A glutamate on a helix of bacterial thioredoxin stood out in the site recognized by this antibody Fv. In the starting complex, heavy-chain arginines paired with its charge while its backbone accepted hydrogen bonds. Just beyond the helix, a loop presented a leucine to both antibody chains.

Target sequence: MSNAIKVTKSTFENEVLTQAQLTIVKFGAEWCGPCKKLDPIIDEIVKDNGDVKVCYVDIDHDGELAAEYGILSVPSTLFFKQGKVMSSIIGLVPKAKLQTAIDQYK

Starting Fv: VH: EVQLVESGGGLVQPDGSLRLSCAVSGYSSIPAYLFNWIRQAPGKGLEWVASVSRRGITIYNPSVKGRITISRDDSKNTFYLQMNSLRAEDTAVYYCARVNVWSVGGSLDVWGQGTLVTVSS VL: DIQLTQSPSSLSASVGDRVTITCRASQSIDEDIMIRVNWYQQKPGKAPKLLIYANDKLHSGVPSRFSGSGSGTDFTLTISSLQPEDFATYYCQQNQNYPLTFGQGTKVEIK

Here is the predicted structure of the unmutated complex.
Amino acid sequence: MSNAIKVTKSTFENEVLTQAQLTIVKFGAEWCGPCKKLDPIIDEIVKDNGDVKVCYVDIDHDGELAAEYGILSVPSTLFFKQGKVMSSIIGLVPKAKLQTAIDQYK
Amino acid sequence: EVQLVESGGGLVQPDGSLRLSCAVSGYSSIPAYLFNWIRQAPGKGLEWVASVSRRGITIYNPSVKGRITISRDDSKNTFYLQMNSLRAEDTAVYYCARVNVWSVGGSLDVWGQGTLVTVSS
Amino acid sequence: DIQLTQSPSSLSASVGDRVTITCRASQSIDEDIMIRVNWYQQKPGKAPKLLIYANDKLHSGVPSRFSGSGSGTDFTLTISSLQPEDFATYYCQQNQNYPLTFGQGTKVEIK
């Protein structure tokens, strides 16, 4: 299981939108094979980037939240800074692609 | 019951501009999360044009990027498609449609009846 | 981009026939994202109407003679016993990756 902080619609503002630091939000589901493959990559990102907050949204419980951000597939990874979406990555991607986005917006 | 009604279509000259509206009416206990414009040229298939999310995220088909702007006005329960630099290939019936809740597959479950845009040739 | 190719582009069938329409996606979900398709019916002069969502789930109010199946890149809409009101054009659609795309459509004509 990923070390990301689980976030719901009710906690999203506090955990994500009010954060000044770069906050990464992964949208996923337990039935999603590619999401499970992304989890260890996210764990490495968390370990290597101690100043970046990483959150997880379960779209089976909070599909409404995913739809509010135009997300129609999993996994999807959104990069927030100061409450704004700076970038998004759709699907399973190598660690380097995530790290490049982190380096750009950190 | 949720209804979507498009308006603003009509005949326009090439390089002209047109603003389409999609009015949302009826009861909706399910918030509109993602609204879409879909078009269909005469005798042709369906083509997605643009989407706008509840949080204001806009996404465009690359074929129309730079010429078309989707927006929303929550106070009027209305969505807009601003179309500029219109070309003959933009001639189509334009539908607005909403995406259902993501957890059930993200389908276009409510459609308007469409508004015809004709770019004169 | 995920392109959807429907087959056949048109067909003629008799009332009572079993009709099968296929939709093939240009990209596999297994490597990047899961593709799920929706199916729509469109009659002349009318807006499309949702039939099947998430590959195989029947939308409310749709007759049980309609069913969907498939996974990966190959998806199927089946009408188990064609009725006169099923004369229409059918579209598959994916909204799992932008740009959202539709198949080119399959026109079903009743003999």

All structures and binding changes described here were computed, and none was measured in the laboratory. Binder residues are marked HC (heavy chain) or LC (light chain) and numbered sequentially along each chain; unmarked residues belong to thioredoxin. Each variant was built on and compared with the reference, the best design up to that point.

## Variant 1: HC L34F/R54Y

HC L34, in CDR-H1, lay against the loop leucine, L72, and HC R54, in CDR-H2, formed a salt bridge with the helix glutamate, E68. With HC L34F/R54Y, the binder's predicted affinity fell. No reliable binding geometry emerged. Tyrosine cannot preserve an ion pair, which offered one explanation, although the bulkier phenylalanine may also have contributed.

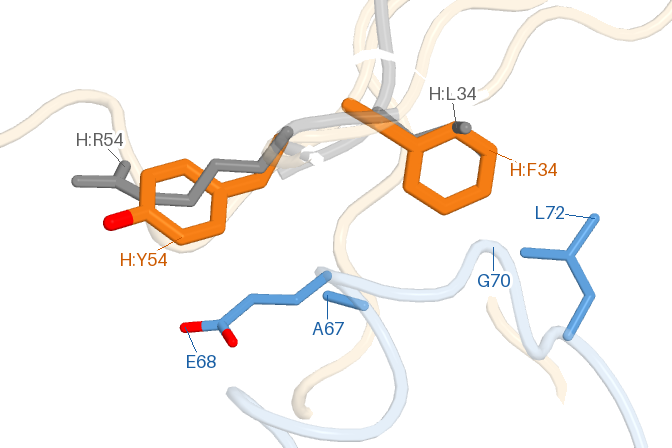
HC L34F/R54Y beside A67, E68, G70 and L72, with old side chains gray, new ones orange and target residues blue. Only one of the repeated predictions is pictured each time, with dashes for its possible hydrogen bonds; the text goes by what most predictions agree on, which may be fewer bonds.

## Variant 2: HC R54K, LC R36Y

HC R54 paired with E68, whereas LC R36, in CDR-L1, only grazed W31. When lysine and tyrosine took their respective places, modelled binding held steady, and the reference was retained. Lysine kept the salt bridge and tyrosine the glancing contact. Elsewhere, HC I57 reached V85 and HC S53 lost its packing against E68. Either cation apparently suited the glutamate.

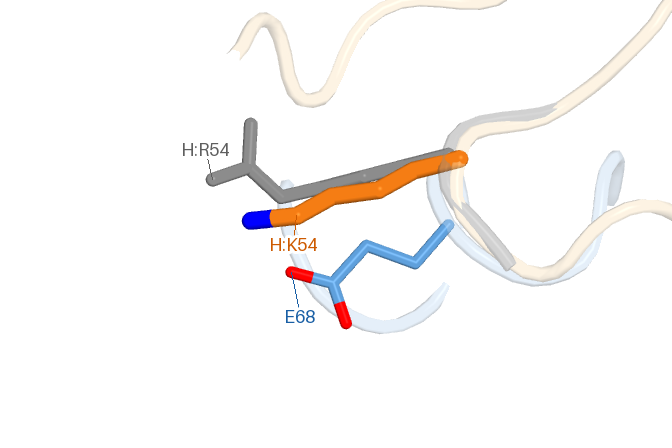
HC R54K beside target E68.

## Variant 3: HC S103R, LC N95F

HC S103, in CDR-H3, had no lasting target contact, and LC N95, in CDR-L3, rested against L72. Their replacement by arginine and phenylalanine was predicted to be unfavorable for binding. The complex could not be placed with confidence, so crowding by either larger side chain remained a conjecture.

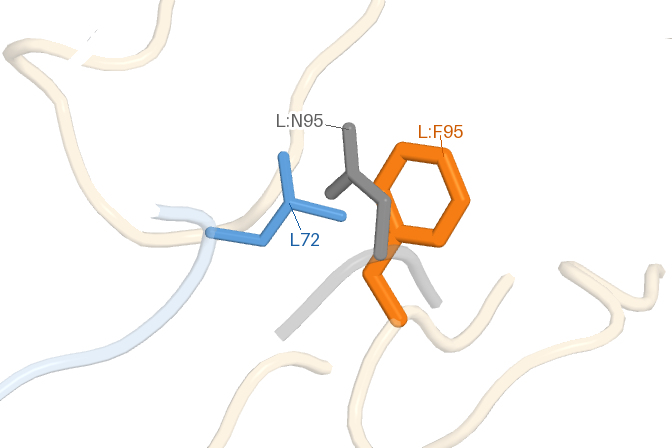
LC N95F beside target L72.

## Variant 4: HC Y33F, LC I33S

HC Y33, in CDR-H1, hydrogen-bonded to E64 and lay across E64 and E68, while LC I33, in CDR-L1, met I90. When the binder carried both replacements, its computed affinity dropped. The new contacts were uncertain. Phenylalanine lacks tyrosine's hydroxyl and serine offers little nonpolar surface, so either loss could have mattered.

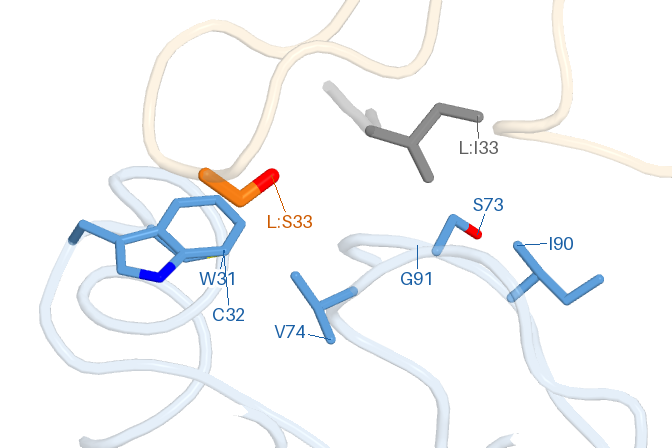
LC I33S, overlaid on the reference pose, near W31, S73 and I90.

## Variant 5: HC R55Y, LC D32N

HC R55, in CDR-H2, held E68 through a salt bridge and a backbone hydrogen bond, and both touched and hydrogen-bonded Y69. LC D32, in CDR-L1, bonded to L92 backbone to backbone. Introducing tyrosine and asparagine gave looser predicted binding, with no dependable pose. Since asparagine can make the same backbone bond as aspartate, the lost arginine charge seemed the likelier cause, though it was not tested alone.

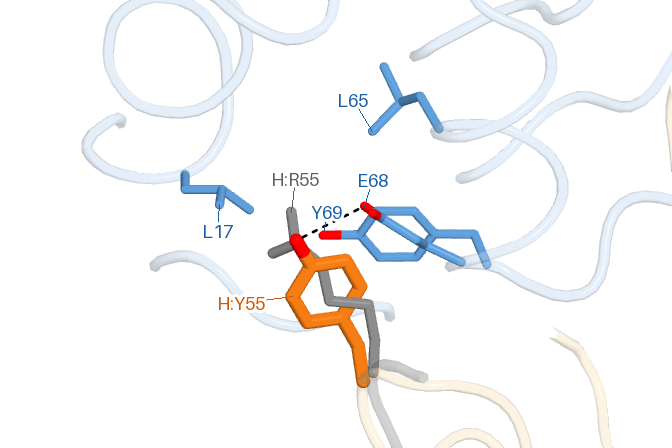
HC R55Y among L17, L65, E68 and Y69.

## Variant 6: HC L34F/R54Y, LC D30L/Y98N

The earlier replacements facing L72 and E68 returned alongside light-chain changes. LC D30 had no steady partner, but LC Y98, in CDR-L3, hydrogen-bonded to the G70 backbone and leaned on L72. The combination was computed to be unfavorable. Its geometry was unresolved; losing both a salt bridge and an aromatic contact with L72 plausibly contributed.

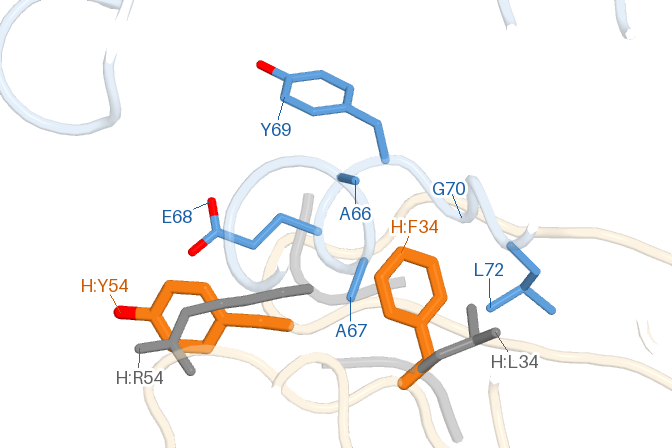
HC L34F/R54Y, overlaid on the reference pose, near A67, E68, Y69 and L72.

## Variant 7: HC R54P/R55W/I57F, LC I29F

In CDR-H2, HC R54 and HC R55 paired with E68, and HC I57 touched Y69. LC I29 made no regular contact. With all four replaced, the binder's expected affinity declined, and no trustworthy complex was obtained. Removing both cations probably left E68 poorly compensated, and proline may have distorted the loop.

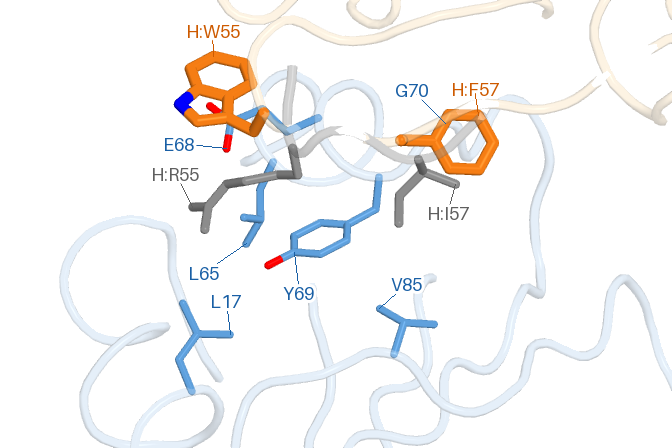
HC R55W/I57F, overlaid on the reference pose, near L17, E68, Y69 and V85.

## Variant 8: HC Y33H/L34M/R55K, LC Y98F

These fairly conservative replacements involved HC Y33 at E64, HC L34 at L72, HC R55 at E68 and Y69, and LC Y98 at G70 and L72. Once they were introduced, modelled binding loosened. The contacts could not be assigned, but similar residues need not hydrogen-bond alike: histidine has less reach than tyrosine, lysine fewer donors than arginine, and phenylalanine no hydroxyl.

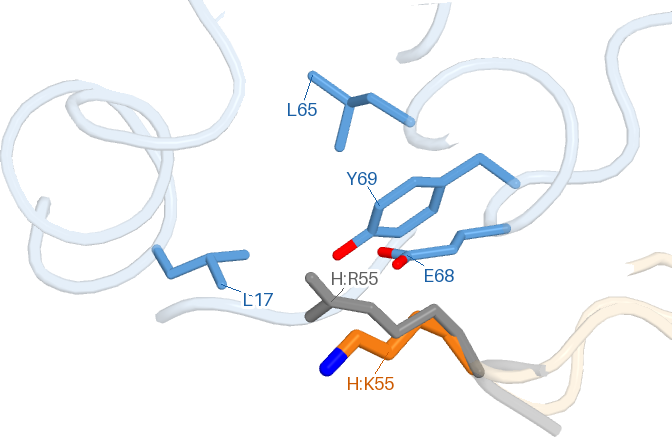
HC R55K among L17, L65, E68 and Y69.

## Variant 9: HC L34E, LC E31V

HC L34 made a nonpolar contact with L72, while LC E31, in CDR-L1, had no consistent partner. Changing them to glutamate and valine was unfavorable for predicted binding. Although the pose was uncertain, the cost of desolvating a carboxylate beside leucine was a reasonable suspect.

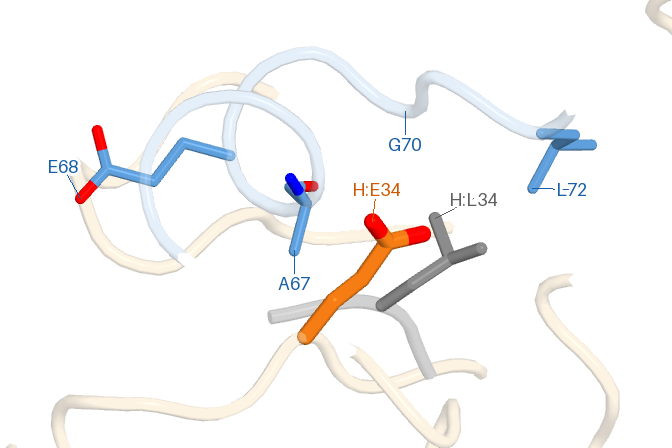
HC L34E beside A67, E68, G70 and L72.

## Variant 10: HC V101L, LC E31F/I33T/N97V

HC V101, in CDR-H3, brushed G63 and E64. LC I33 sat against I90, LC N97 in CDR-L3 skimmed the same residue, and LC E31 was unengaged. In a binder carrying these replacements, computed affinity fell. No convincing arrangement was found to explain the result, although threonine may have covered I90 less well than isoleucine.

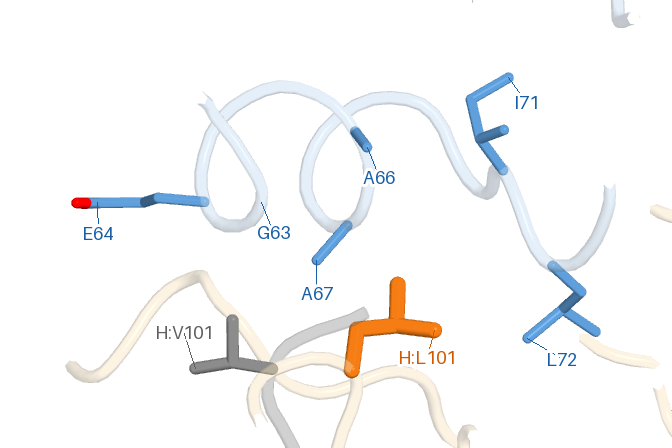
HC V101L near G63, E64, A67 and L72.

## Variant 11: HC W102I, LC N95R

HC W102, in CDR-H3, lacked a persistent target contact, and LC N95 adjoined L72. With isoleucine and arginine introduced, the prediction was looser binding, in a poorly defined pose. Like phenylalanine before it, arginine may have been too large at LC 95, but the tryptophan could also have supported its own loop.

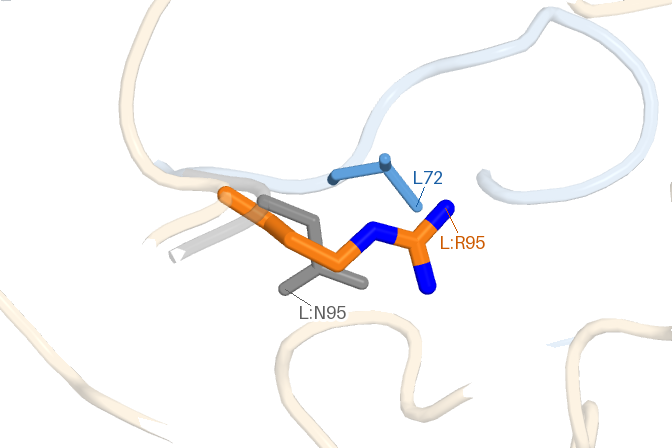
LC N95R, overlaid on the reference pose, beside L72.

## Variant 12: HC R54K, LC N95S

HC R54 formed its salt bridge with E68, and LC N95 lay against L72. Their replacement by lysine and serine was predicted to be favorable, and this variant became the reference.

Lysine kept the salt bridge despite approaching the like-charged K9, serine touched L72 only lightly, and HC S53 again lost its packing against E68. Because HC R54K had appeared in a neutral variant, the serine was the likelier contributor, though it was never isolated. The contacts alone did not explain the gain; a smaller side chain perhaps let L72 settle more comfortably.

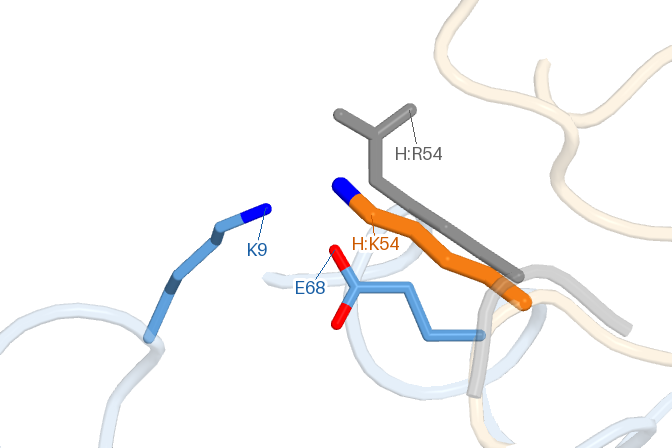
HC R54K with target K9 and E68.

## Variant 13: HC V101F, LC E31M

In the new reference, HC V101 rested on A67 and LC E31 still had no steady partner. When the binder carried phenylalanine and methionine there, its predicted affinity decreased. The ring reached G70 and L72 in place of A67, and methionine grazed W31. These contacts did not reveal which replacement was responsible, but they showed that new contacts need not bring a predicted gain.

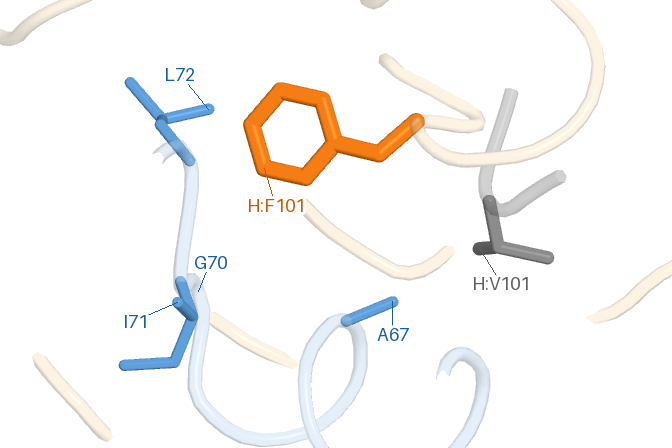
HC V101F beside A67, G70, I71 and L72.

## Variant 14: LC D32F/S95F/Y98L/L100E

LC D32 now touched P34 and formed a salt bridge with K37. In CDR-L3, LC Y98 bound the G70 backbone and L72, while LC S95 and LC L100 lay at the fringe of that leucine. Introducing all four replacements gave far looser modelled binding and no credible pose. The set removed an ion pair and a hydrogen-bonding hydroxyl while placing bulk and charge near L72, so several penalties may have accumulated.

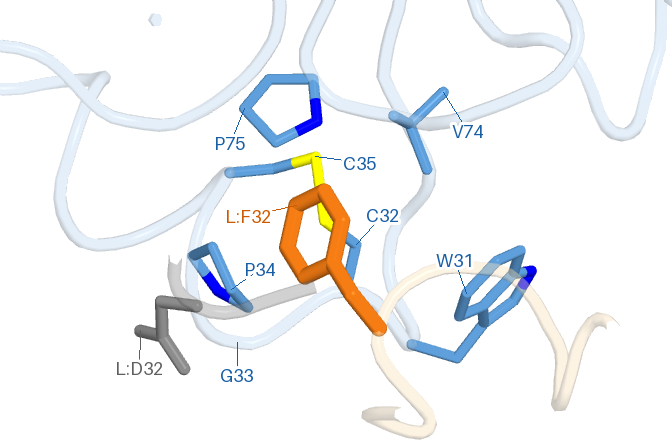
LC D32F, overlaid on the reference pose, near W31, P34 and P75.

## Variant 15: HC I59Y/G106R

HC I59, in CDR-H2, had no stable target contact, and HC G106, in CDR-H3, scarcely reached L72. HC I59Y/G106R was computed to be strongly favorable and was carried forward in a new reference.

Tyrosine hydrogen-bonded to the Y69 backbone and covered G70, while arginine bonded to the L72 backbone and lay along that residue. The pose shifted: HC A32 met A67, HC R55 gained a hydrogen bond to Y69, and LC N97 took over from LC Q96 in bonding to S73. Longer side chains probably helped by reaching available backbone groups, although their separate contributions were unknown.

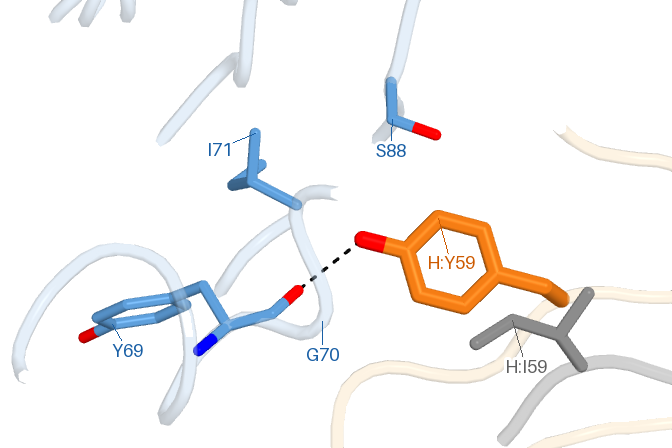
HC I59Y near Y69, G70, I71 and S88.

## Variant 16: HC I57V/V101F, LC I29L/D32N

HC I57 lay against Y69 and V85, and HC V101 now only brushed A67. Neither LC I29 nor LC D32 consistently met the target. With these replacements, the binder's expected affinity rose, and all four entered the reference.

Valine preserved the contacts of isoleucine, phenylalanine spanned A67, G70 and L72, and the light-chain pair stayed unengaged. HC Y33 gained a hydrogen bond to E64 and packing against E64 and A67, while HC A32 left A67 and E68, and HC W102 left E64. Both HC V101F and LC D32N had earlier appeared in unfavorable variants. The shifted pose may have let the ring fit without giving up A67, but the accompanying replacements also differed.

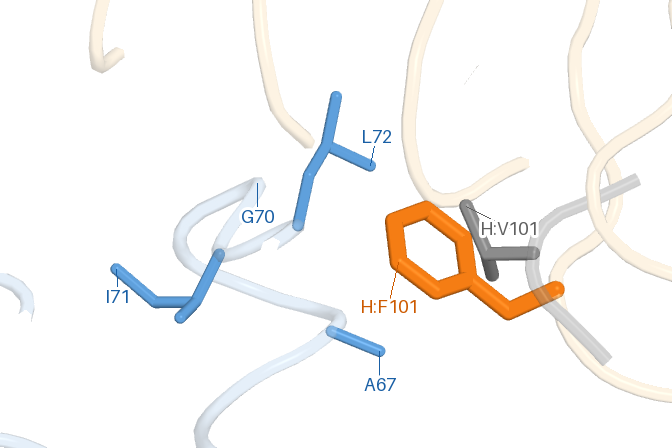
HC V101F with target A67, G70, I71 and L72.

## Variant 17: LC E31N/N97P

LC E31 had come to rest against P34, and LC N97 hydrogen-bonded to S73. When asparagine and proline were introduced, predicted binding became much looser, and the reference stood. The resulting geometry was unreliable. Proline could not supply the same hydrogen bond and may have bent CDR-L3 next to LC Y98, though a cost at P34 was also possible.

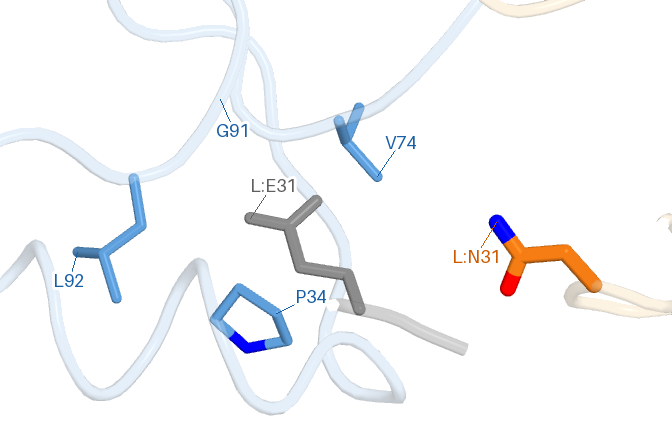
LC E31N, overlaid on the reference pose, near P34, V74, G91 and L92.

## The resulting design and its site

The best design was variant 16, which carried HC R54K/I57V/I59Y/V101F/G106R and LC I29L/D32N/N95S. Its predicted binding was far better than that of the starting Fv, and its interface was modelled with confidence.

Final Fv: VH: EVQLVESGGGLVQPDGSLRLSCAVSGYSSIPAYLFNWIRQAPGKGLEWVASVSKRGVTYYNPSVKGRITISRDDSKNTFYLQMNSLRAEDTAVYYCARVNFWSVGRSLDVWGQGTLVTVSS VL: DIQLTQSPSSLSASVGDRVTITCRASQSLDENIMIRVNWYQQKPGKAPKLLIYANDKLHSGVPSRFSGSGSGTDFTLTISSLQPEDFATYYCQQSQNYPLTFGQGTKVEIK

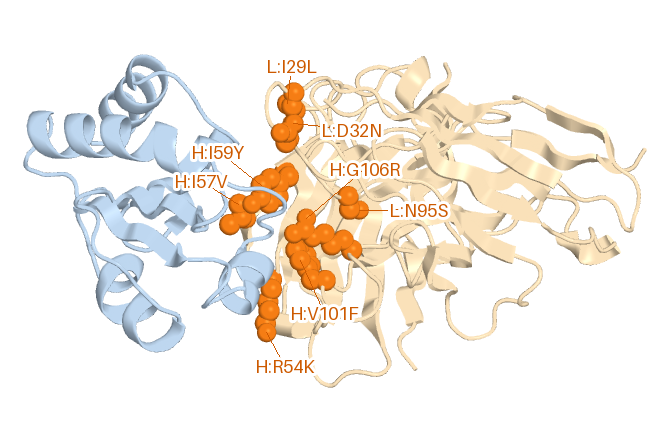
The whole final complex, with thioredoxin pale blue, the binder pale orange and side chains that differ from the start as orange spheres.

Along the helix, the predictions favored positive charge facing E68, with lysine or arginine at HC 54 and arginine at HC 55. They also favored designs with tyrosine at HC 33 to bond with E64, and a branched aliphatic residue at HC 57 against Y69 and V85.

From the helix end into the loop, they favored side chains that combined packing with hydrogen bonds to the target backbone: HC Y59 to Y69, LC Y98 to G70 and HC R106 to L72. LC N97 added a bond to S73. The preferred designs had a small residue at LC 95, while phenylalanine at HC 101 appeared to depend on its surroundings.

The predictions disfavored combinations that removed the cations at E68, stripped hydrogen-bonding groups from the interface, placed an acid near L72, enlarged LC 95 or put proline at LC 97. Because every variant combined replacements, these preferences for individual positions remained inferences.